Designing a minibinder against a Blattodea deoxynucleoside kinase domain-containing protein

Target sequence: MESHIKSIQEDAIVKPFRVSVEGNIGAGKSTFIKHFCTFPDVDIHMEPVSEWCSLRGHNLLELLYKDLNRWNFMFQNYVQLSRLKTQMHKTKRRVLMFERSLQNNRFCFVEMSHNNGQLLDVEYVVLCKLYDWIEQNFDIHLDLIVYLRSSPEVCYERIQRRRRPEEITMSLSYLKELHESYEEWLLQAQTPAPVLVIDANKELDEVRQLCFQNQSYILGHSNMHLNPVMQSQLKKM

Starting binder sequence: MSAEEFFDEFFEFLRKEFSEKGNPSGLKFLLEYFELLLLAFSKSSSSKYSEDERKEQFRILADIFEEIVKELRELQR

Predicted complex (target, then binder):
């Protein structure tokens, strides 16, 4: 008994429960994730925008916003790597929660960019090749996807209200395209994990209350069940 | 830097990193990926952009790819 317990403890590299928070620009992902910053067993990670702004002296995000078609291919190659680093982050905490997954990059942004003519066919193949190789060689498993589902109009209003410099040129048309990409990926396609859909059109206080009501499920507590009303918000794999 | 000069320097870098440190399957992937990346760059840059714009894009592409190689190697150990 005692030596078996020691062997199990020494050999068990416990992987964290991995939760990605997905949604359109302005859907409230940062606010949602920051709710968990005081939880001692949750390791949260926002999008690493500072890394995208300073790759060997290049501000890739600034370049992208100035000319999407010129820089999208290069930006997406780097972002796939950047998200992999976050998603593979080693932590002693039970839960790893992060703003957007590598799967988001592949199935939402890369797919949308290709469909919109913002990536050549050969550029799309290169990006897919990198993703496929990563998937074959790294454990990028997700345990849960939280989809903060907002209409593009609500997202647009929130972006205009917060006035971030990099979002000044964001058009409602782009937000509509990105919304449709999330709807297709998370609601219509087979997904890499269960998807908990949260109505993020509501006011922030209501969204925080939905977060609180679903907290045990979001954090992977195995003894918790969603009540019947909340089960209708869960899209199973 | 020309595309050919970038190729030569990059292939030499890859040979040193992987032949001396021993990950043949990773090296094969990186070479195949690199060939596709240069094909994509050639098609995207040659028809729309001035020579100076292409040089800027090429330099940034080279920096991104070097970072990809570095980070993938570190993630594999």
């Amino acid at each position: 008994m005692e030596s078996h317990i020691k062997s199990i403890q020494e050999d068990a590299i416990v992987k964290p429960f991995r939760v990605s928070v997905e949604g359109n620009i302005g859907a409230g992902k940062s606010t949602f994730i920051k709710h968990f910053c005081t939880f001692p067993d949750v390791d949260i990670h926002m999008e690493p925008v500072s890394e995208w702004c300073s790759l060997r002296g290049h501000n890739l995000l600034e370049l992208l916003y100035k000319d999407l078609n010129r820089w999208n291919f290069m930006f997406q190659n780097y972002v796939q790597l950047s998200r992999l680093k976050t998603q593979m982050h080693k932590t002693k905490r039970r839960v790893l929660m992060f703003e957007r997954s590598l799967q988001n990059n592949r199935f939402c942004f890369v797919e949308m960019s290709h469909n919109n003519g913002q990536l050549l066919d050969v550029e799309y193949v290169v990006l897919c090749k990198l993703y496929d190789w990563i998937e074959q060689n790294f454990d990028i498993h997700l345990d849960l996807i939280v989809y903060l589902r907002s209409s593009p109009e609500v997202c647009y209003e929130r972006i205009q209200r917060r006035r971030r410099p990099e979002e000044i040129t964001m058009s409602l048309s782009y937000l509509k395209e990105l919304h449709e990409s999330y709807e297709e990926w998370l609601l219509q396609a087979q997904t890499p994990a269960p998807v908990l859909v949260i109505d993020a059109n509501k006011e922030l206080d209501e969204v925080r209350q939905l977060c609180f009501q679903n907290q045990s499920y979001i954090l992977g507590h195995s003894n918790m069940h969603l009540n019947p009303v909340m089960q209708s918000q869960l899209k199973k794999m | 830097m020309s595309a050919e000069e970038f190729f030569d320097e990059f292939f030499e870098f890859l040979r040193k990193e992987f032949s001396e440190k021993g990950n043949p399957s990773g090296l094969k992937f990186l070479l195949e990926y690199f060939e596709l990346l240069l094909l994509a760059f050639s098609k995207s840059s040659s028809s729309k952009y001035s020579e100076d714009e292409r040089k800027e894009q090429f330099r940034i592409l080279a920096d991104i790819f070097e970072e990809i190689v570095k980070e993938l190697r570190e993630l594999q150990r």

All structures and binding outcomes here were predicted from models of the interface, and none was measured.

The first candidate, S44R+K70E, was predicted to be beneficial and became the parent sequence. On binder helix 2, S44 had only grazed the target, whereas arginine lay against target L120, hydrogen-bonded to the N69 backbone and formed a salt bridge with E123. On helix 3, K70 had lacked a lasting contact, and glutamate paired with target R56. Both new charges complemented the target, although their effects could not be separated here.

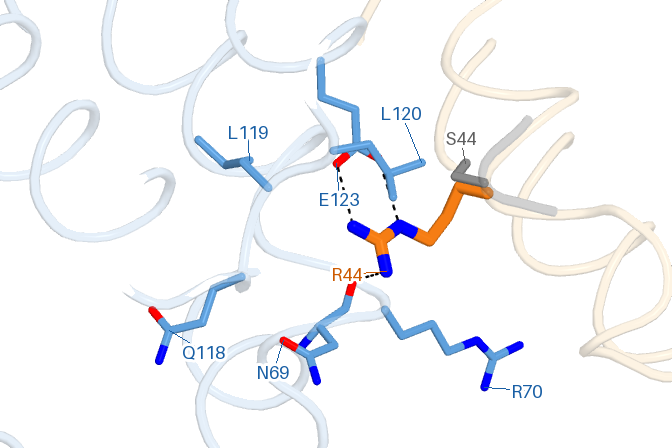
S44R beside target N69, L120 and E123, with the old side chain in gray, the new one in orange and target residues in blue. Here and below, any dashes link polar atoms that lie close in one sampled model; only those that persist from model to model count as bonds in the text.

Y33R+I60L scored below the parent sequence and was dropped. Binder Y33 had hydrogen-bonded to target N77 and rested on V126 and L130, while binder I60 had met target H58 and W71. The candidate could not be placed reliably, so its contacts were unknown. Putting a charge against a largely nonpolar patch was a plausible cost.

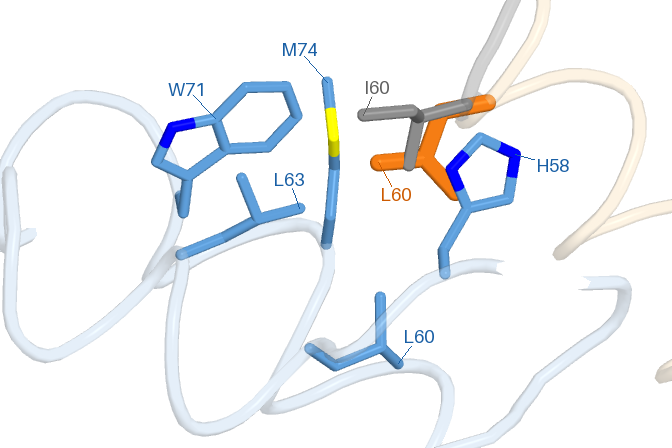
I60L near target H58, W71 and M74.

For F29Y+Y49N the predicted effect was negative. Binder F29 had spanned target K129, L130 and W133, but tyrosine kept only W133. In the binder's loop, asparagine gave up the contact Y49 had made with target R70. The binder also shifted, finding new contacts at target V126, I134 and F138 while helix 2 lost others at F73, V122 and K129.

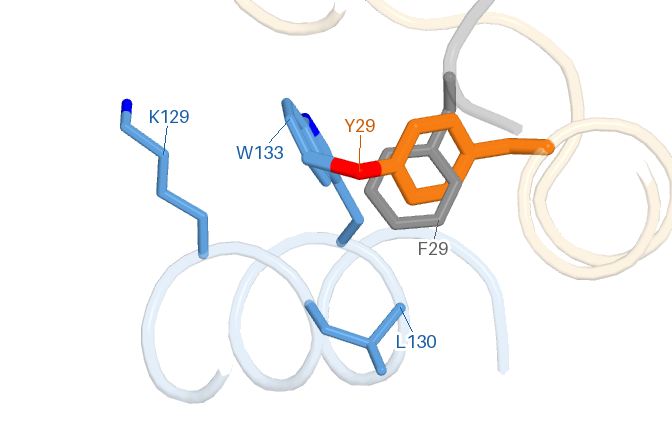
F29Y beside target K129, L130 and W133.

A40G+Y49L+E67T was predicted to weaken binding. Binder A40 had nestled against target F73, V122 and E123, and glycine, with no side chain, hardly reached that surface. Leucine at 49 still met target R70. Threonine at 67 preserved the contacts with target L55 and Y78 but reduced the R56 salt bridge to a hydrogen bond. The missing methyl group or the missing charge could each have contributed.

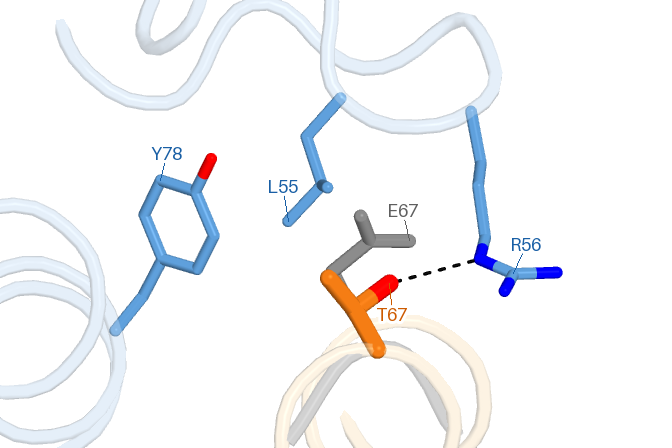
E67T with target L55, R56 and Y78.

R44S+L75A gave a large predicted loss. It removed the arginine that engaged target N69, L120 and E123 and shortened the leucine that covered target L84 and F138. No dependable binding mode emerged, perhaps because both ends of the interface had been trimmed at once.

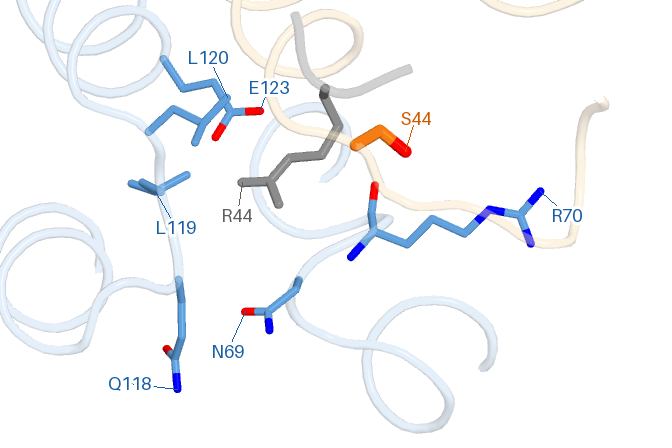
R44S, overlaid on the earlier design's pose, near target N69, L120 and E123.

A predicted loss followed from Y33F+L72W. Phenylalanine at 33 stayed on target V126 and L130 but had no hydroxyl to offer N77. Tryptophan at 72 kept target W133 and exchanged L81 for F138. Binder F29, F41 and E53 also lost contacts, suggesting that the bulkier ring or the lost hydrogen bond had disturbed the wider fit.

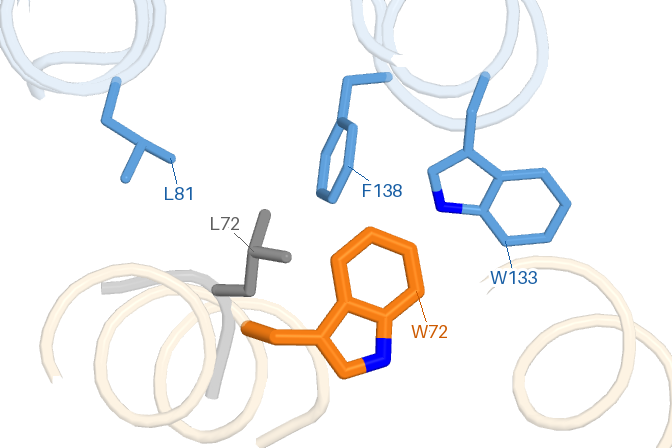
L72W among target L81, W133 and F138.

A40G+R44D+E53Q was predicted to be deleterious, and its position on the target was uncertain. The substitutions removed the methyl group facing target F73, put an acid where arginine had paired with target E123, and neutralized the glutamate beside target R70. Repulsion from E123 was a reasonable suspect, though it was not tested alone.

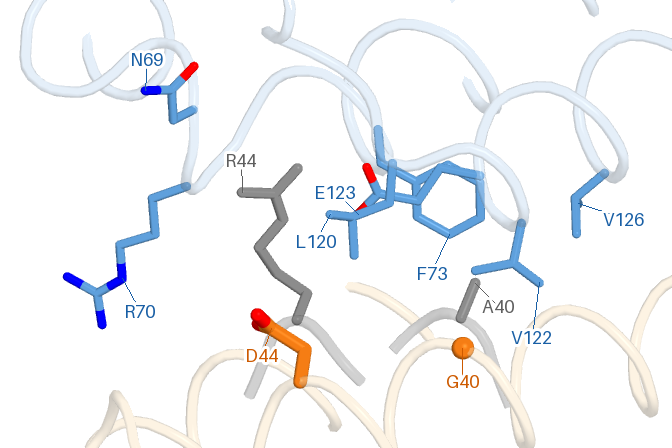
R44D and A40G, overlaid on the earlier design's pose, near target N69, F73, V122 and E123.

On its own, R44T scored below the parent sequence. Threonine still touched target L120 but made neither the E123 salt bridge nor the hydrogen bond to the N69 backbone. This site appeared to favor arginine's reach and positive charge, consistent with the predicted losses for the candidates carrying serine or aspartate.

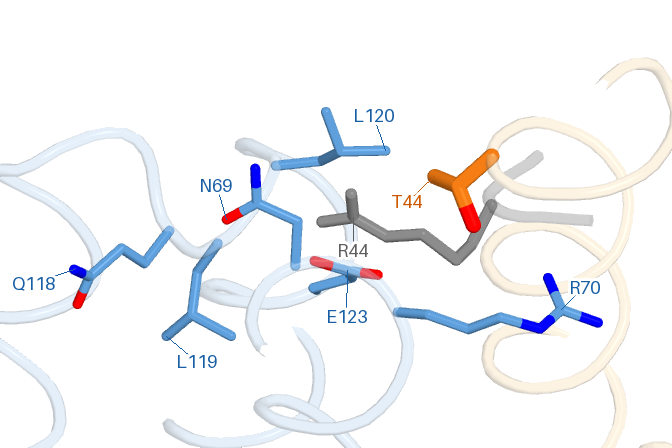
R44T beside target N69, L120 and E123.

I64L produced a large predicted gain and was carried forward. In the middle of helix 3, leucine retained isoleucine's contacts with target L55, M74 and Y78, while trading target L60 for N77. Binder I60 also came into contact with target M74. Moving the side chain's branch point outward may have suited this hydrophobic surface, and leucine generally favors helices, but the modest contact changes did not explain the size of the gain.

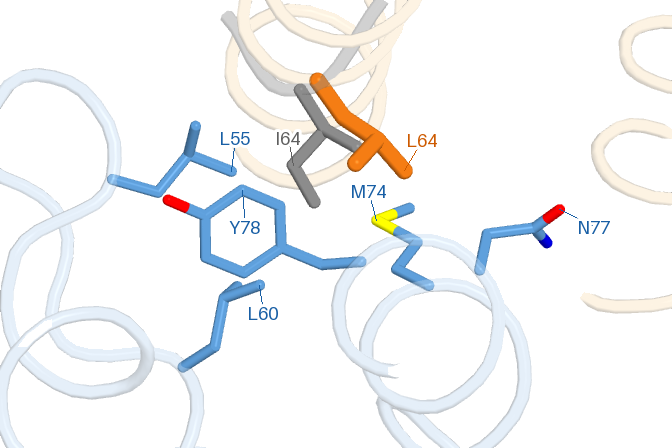
I64L among target L55, L60, M74, N77 and Y78.

F29L+E70M was predicted to weaken binding relative to this new parent sequence. Like tyrosine before it, leucine at 29 held target W133 but let go of K129 and L130. Methionine at 70 only brushed target R56 and could not replace the salt bridge. Binder L39 also lost touch with target V122.

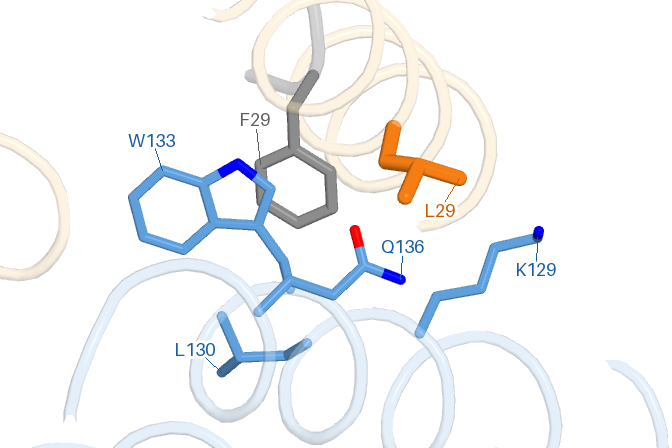
F29L near target K129, L130 and W133.

The single substitution E53P was predicted to be strongly deleterious. Binder E53, early in helix 3, had lain against target R70 and made a backbone hydrogen bond with it. The candidate had no trustworthy docked arrangement. Proline restricts the backbone and lacks an amide hydrogen, so it may have distorted the local geometry that presented this residue to R70.

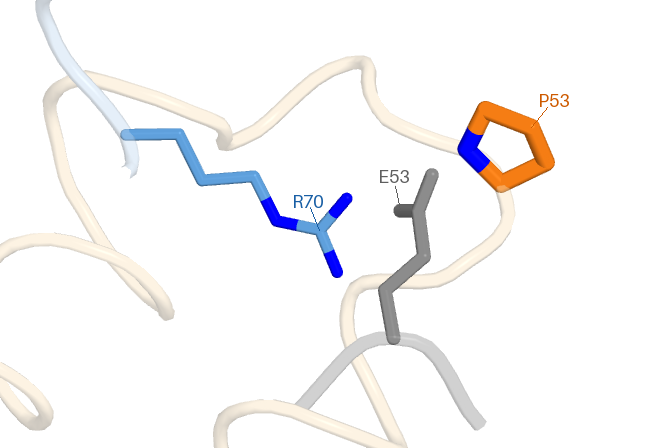
E53P, overlaid on the earlier design's pose, beside target R70.

Y49R+E67Q scored far below the parent sequence. Arginine at 49 gained a salt bridge with target D67 but brought its positive charge close to target R70, and binder E56 lost its own salt bridge to R70. Glutamine at 67 touched target L55 and Y78 but, like threonine earlier, only hydrogen-bonded to R56. Binder E71 and L72 also lost nonpolar contacts. Poorer charge matching around the two target arginines was a likely explanation.

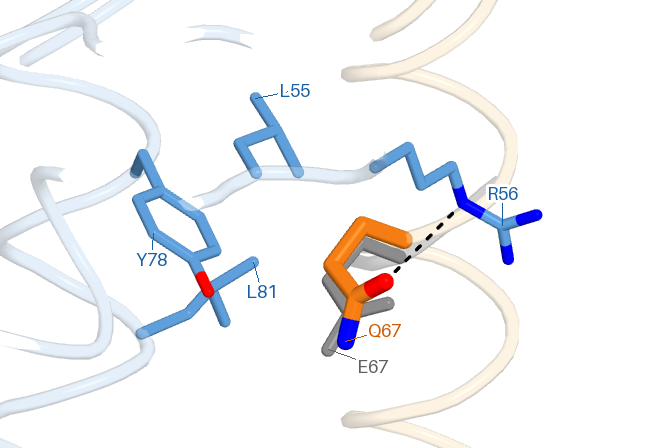
E67Q with target L55, R56 and Y78.

The predicted effect of L37F+Q57M was positive, and both substitutions entered the parent sequence. Binder L37 had touched target F73 and V126, and the larger phenylalanine extended to M74 and N77 as well. Methionine at 57 gave up glutamine's hydrogen bond to target R70 but stayed against R70 and W71. Fuller nonpolar coverage probably outweighed that bond and the contacts lost by binder I60 and L72, though neither substitution could be credited alone.

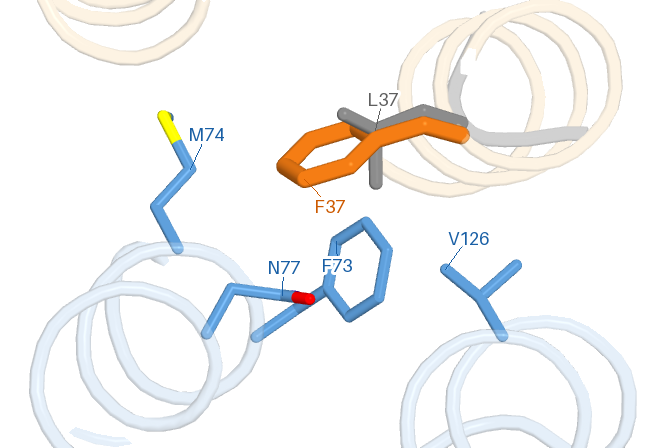
L37F among target F73, M74, N77 and V126.

I60V was predicted to be neutral and was not adopted at this point. Valine kept the contacts with target H58 and W71 and added M74, suggesting that isoleucine's extra carbon contributed little here.

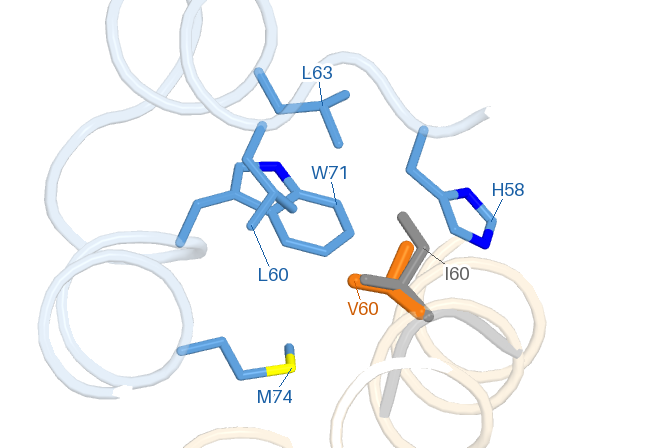
I60V beside target H58, W71 and M74.

G26L+I60V+Q76M was predicted to strengthen binding, and all three substitutions were kept. Binder G26 had made no persistent contact, whereas leucine reached target W133. Valine at 60 again met target H58, W71 and M74, and methionine at 76 offered target F138 a less polar partner than glutamine. Since I60V alone had been neutral, the gain probably came from one or both of the other substitutions, each of which set a hydrophobic side chain against an aromatic ring.

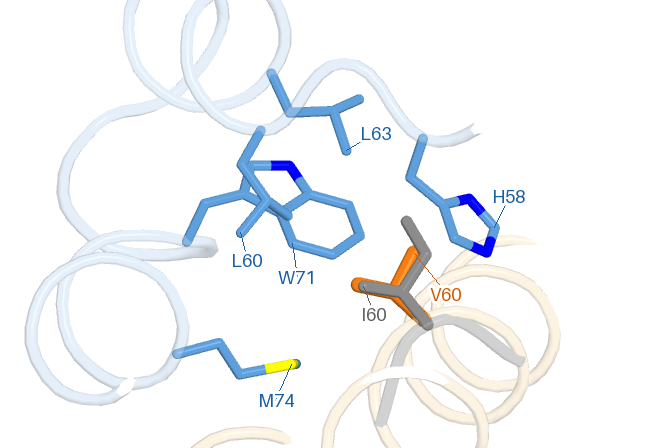
I60V, from G26L+I60V+Q76M, near target H58, W71 and M74.

E56Q scored about level with the parent sequence, which was retained. Glutamine still lay against target W71, and a hydrogen bond replaced the salt bridge to target R70. Binder E53 formed a salt bridge with R70 instead, which may have compensated.

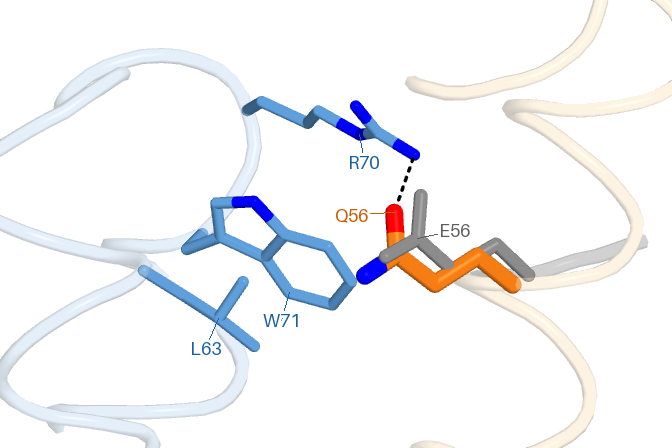
E56Q beside target R70 and W71.

The best design overall carried G26L+L37F+S44R+Q57M+I60V+I64L+K70E+Q76M. It scored far above the starting binder, and its interface was modeled with confidence.

Final binder sequence: MSAEEFFDEFFEFLRKEFSEKGNPSLLKFLLEYFELFLLAFSKRSSSKYSEDERKEMFRVLADLFEEIVEELRELMR

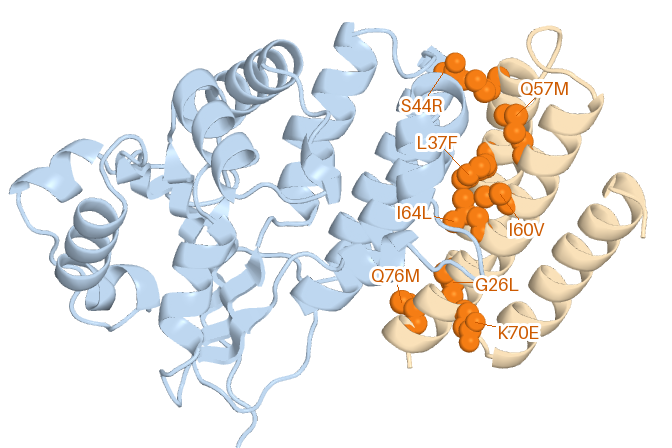
The final complex, with the target in pale blue, the binder in pale orange and side chains that differ from the start as orange spheres.

The predictions favored a binder whose helices 2 and 3 covered the target's hydrophobic surface with well-fitted side chains. The clearest preference was for leucine at binder position 64, against target L55, M74 and Y78. Around it, the favored design used phenylalanine at 37 and alanine at 40 against target F73, methionine at 57 and valine or isoleucine at 60 against target W71, and tyrosine at 33 to hydrogen-bond with target N77. Binder L26, F29, L72, L75 and M76 covered the patch around target W133 and F138. Many of these preferences rested on combined substitutions and were correspondingly less certain.

Among charged residues, the predictions favored arginine at binder position 44 for target E123 and the N69 backbone, glutamates at 67 and 70 for target R56, and an acid within reach of target R70, with glutamine tolerated at 56. They argued against proline at 53 and short side chains at 44. More tentatively, they disfavored arginine at 33 or 49, glycine at 40, alanine at 75, tryptophan at 72, replacing F29, and removing the negative charges facing target R56.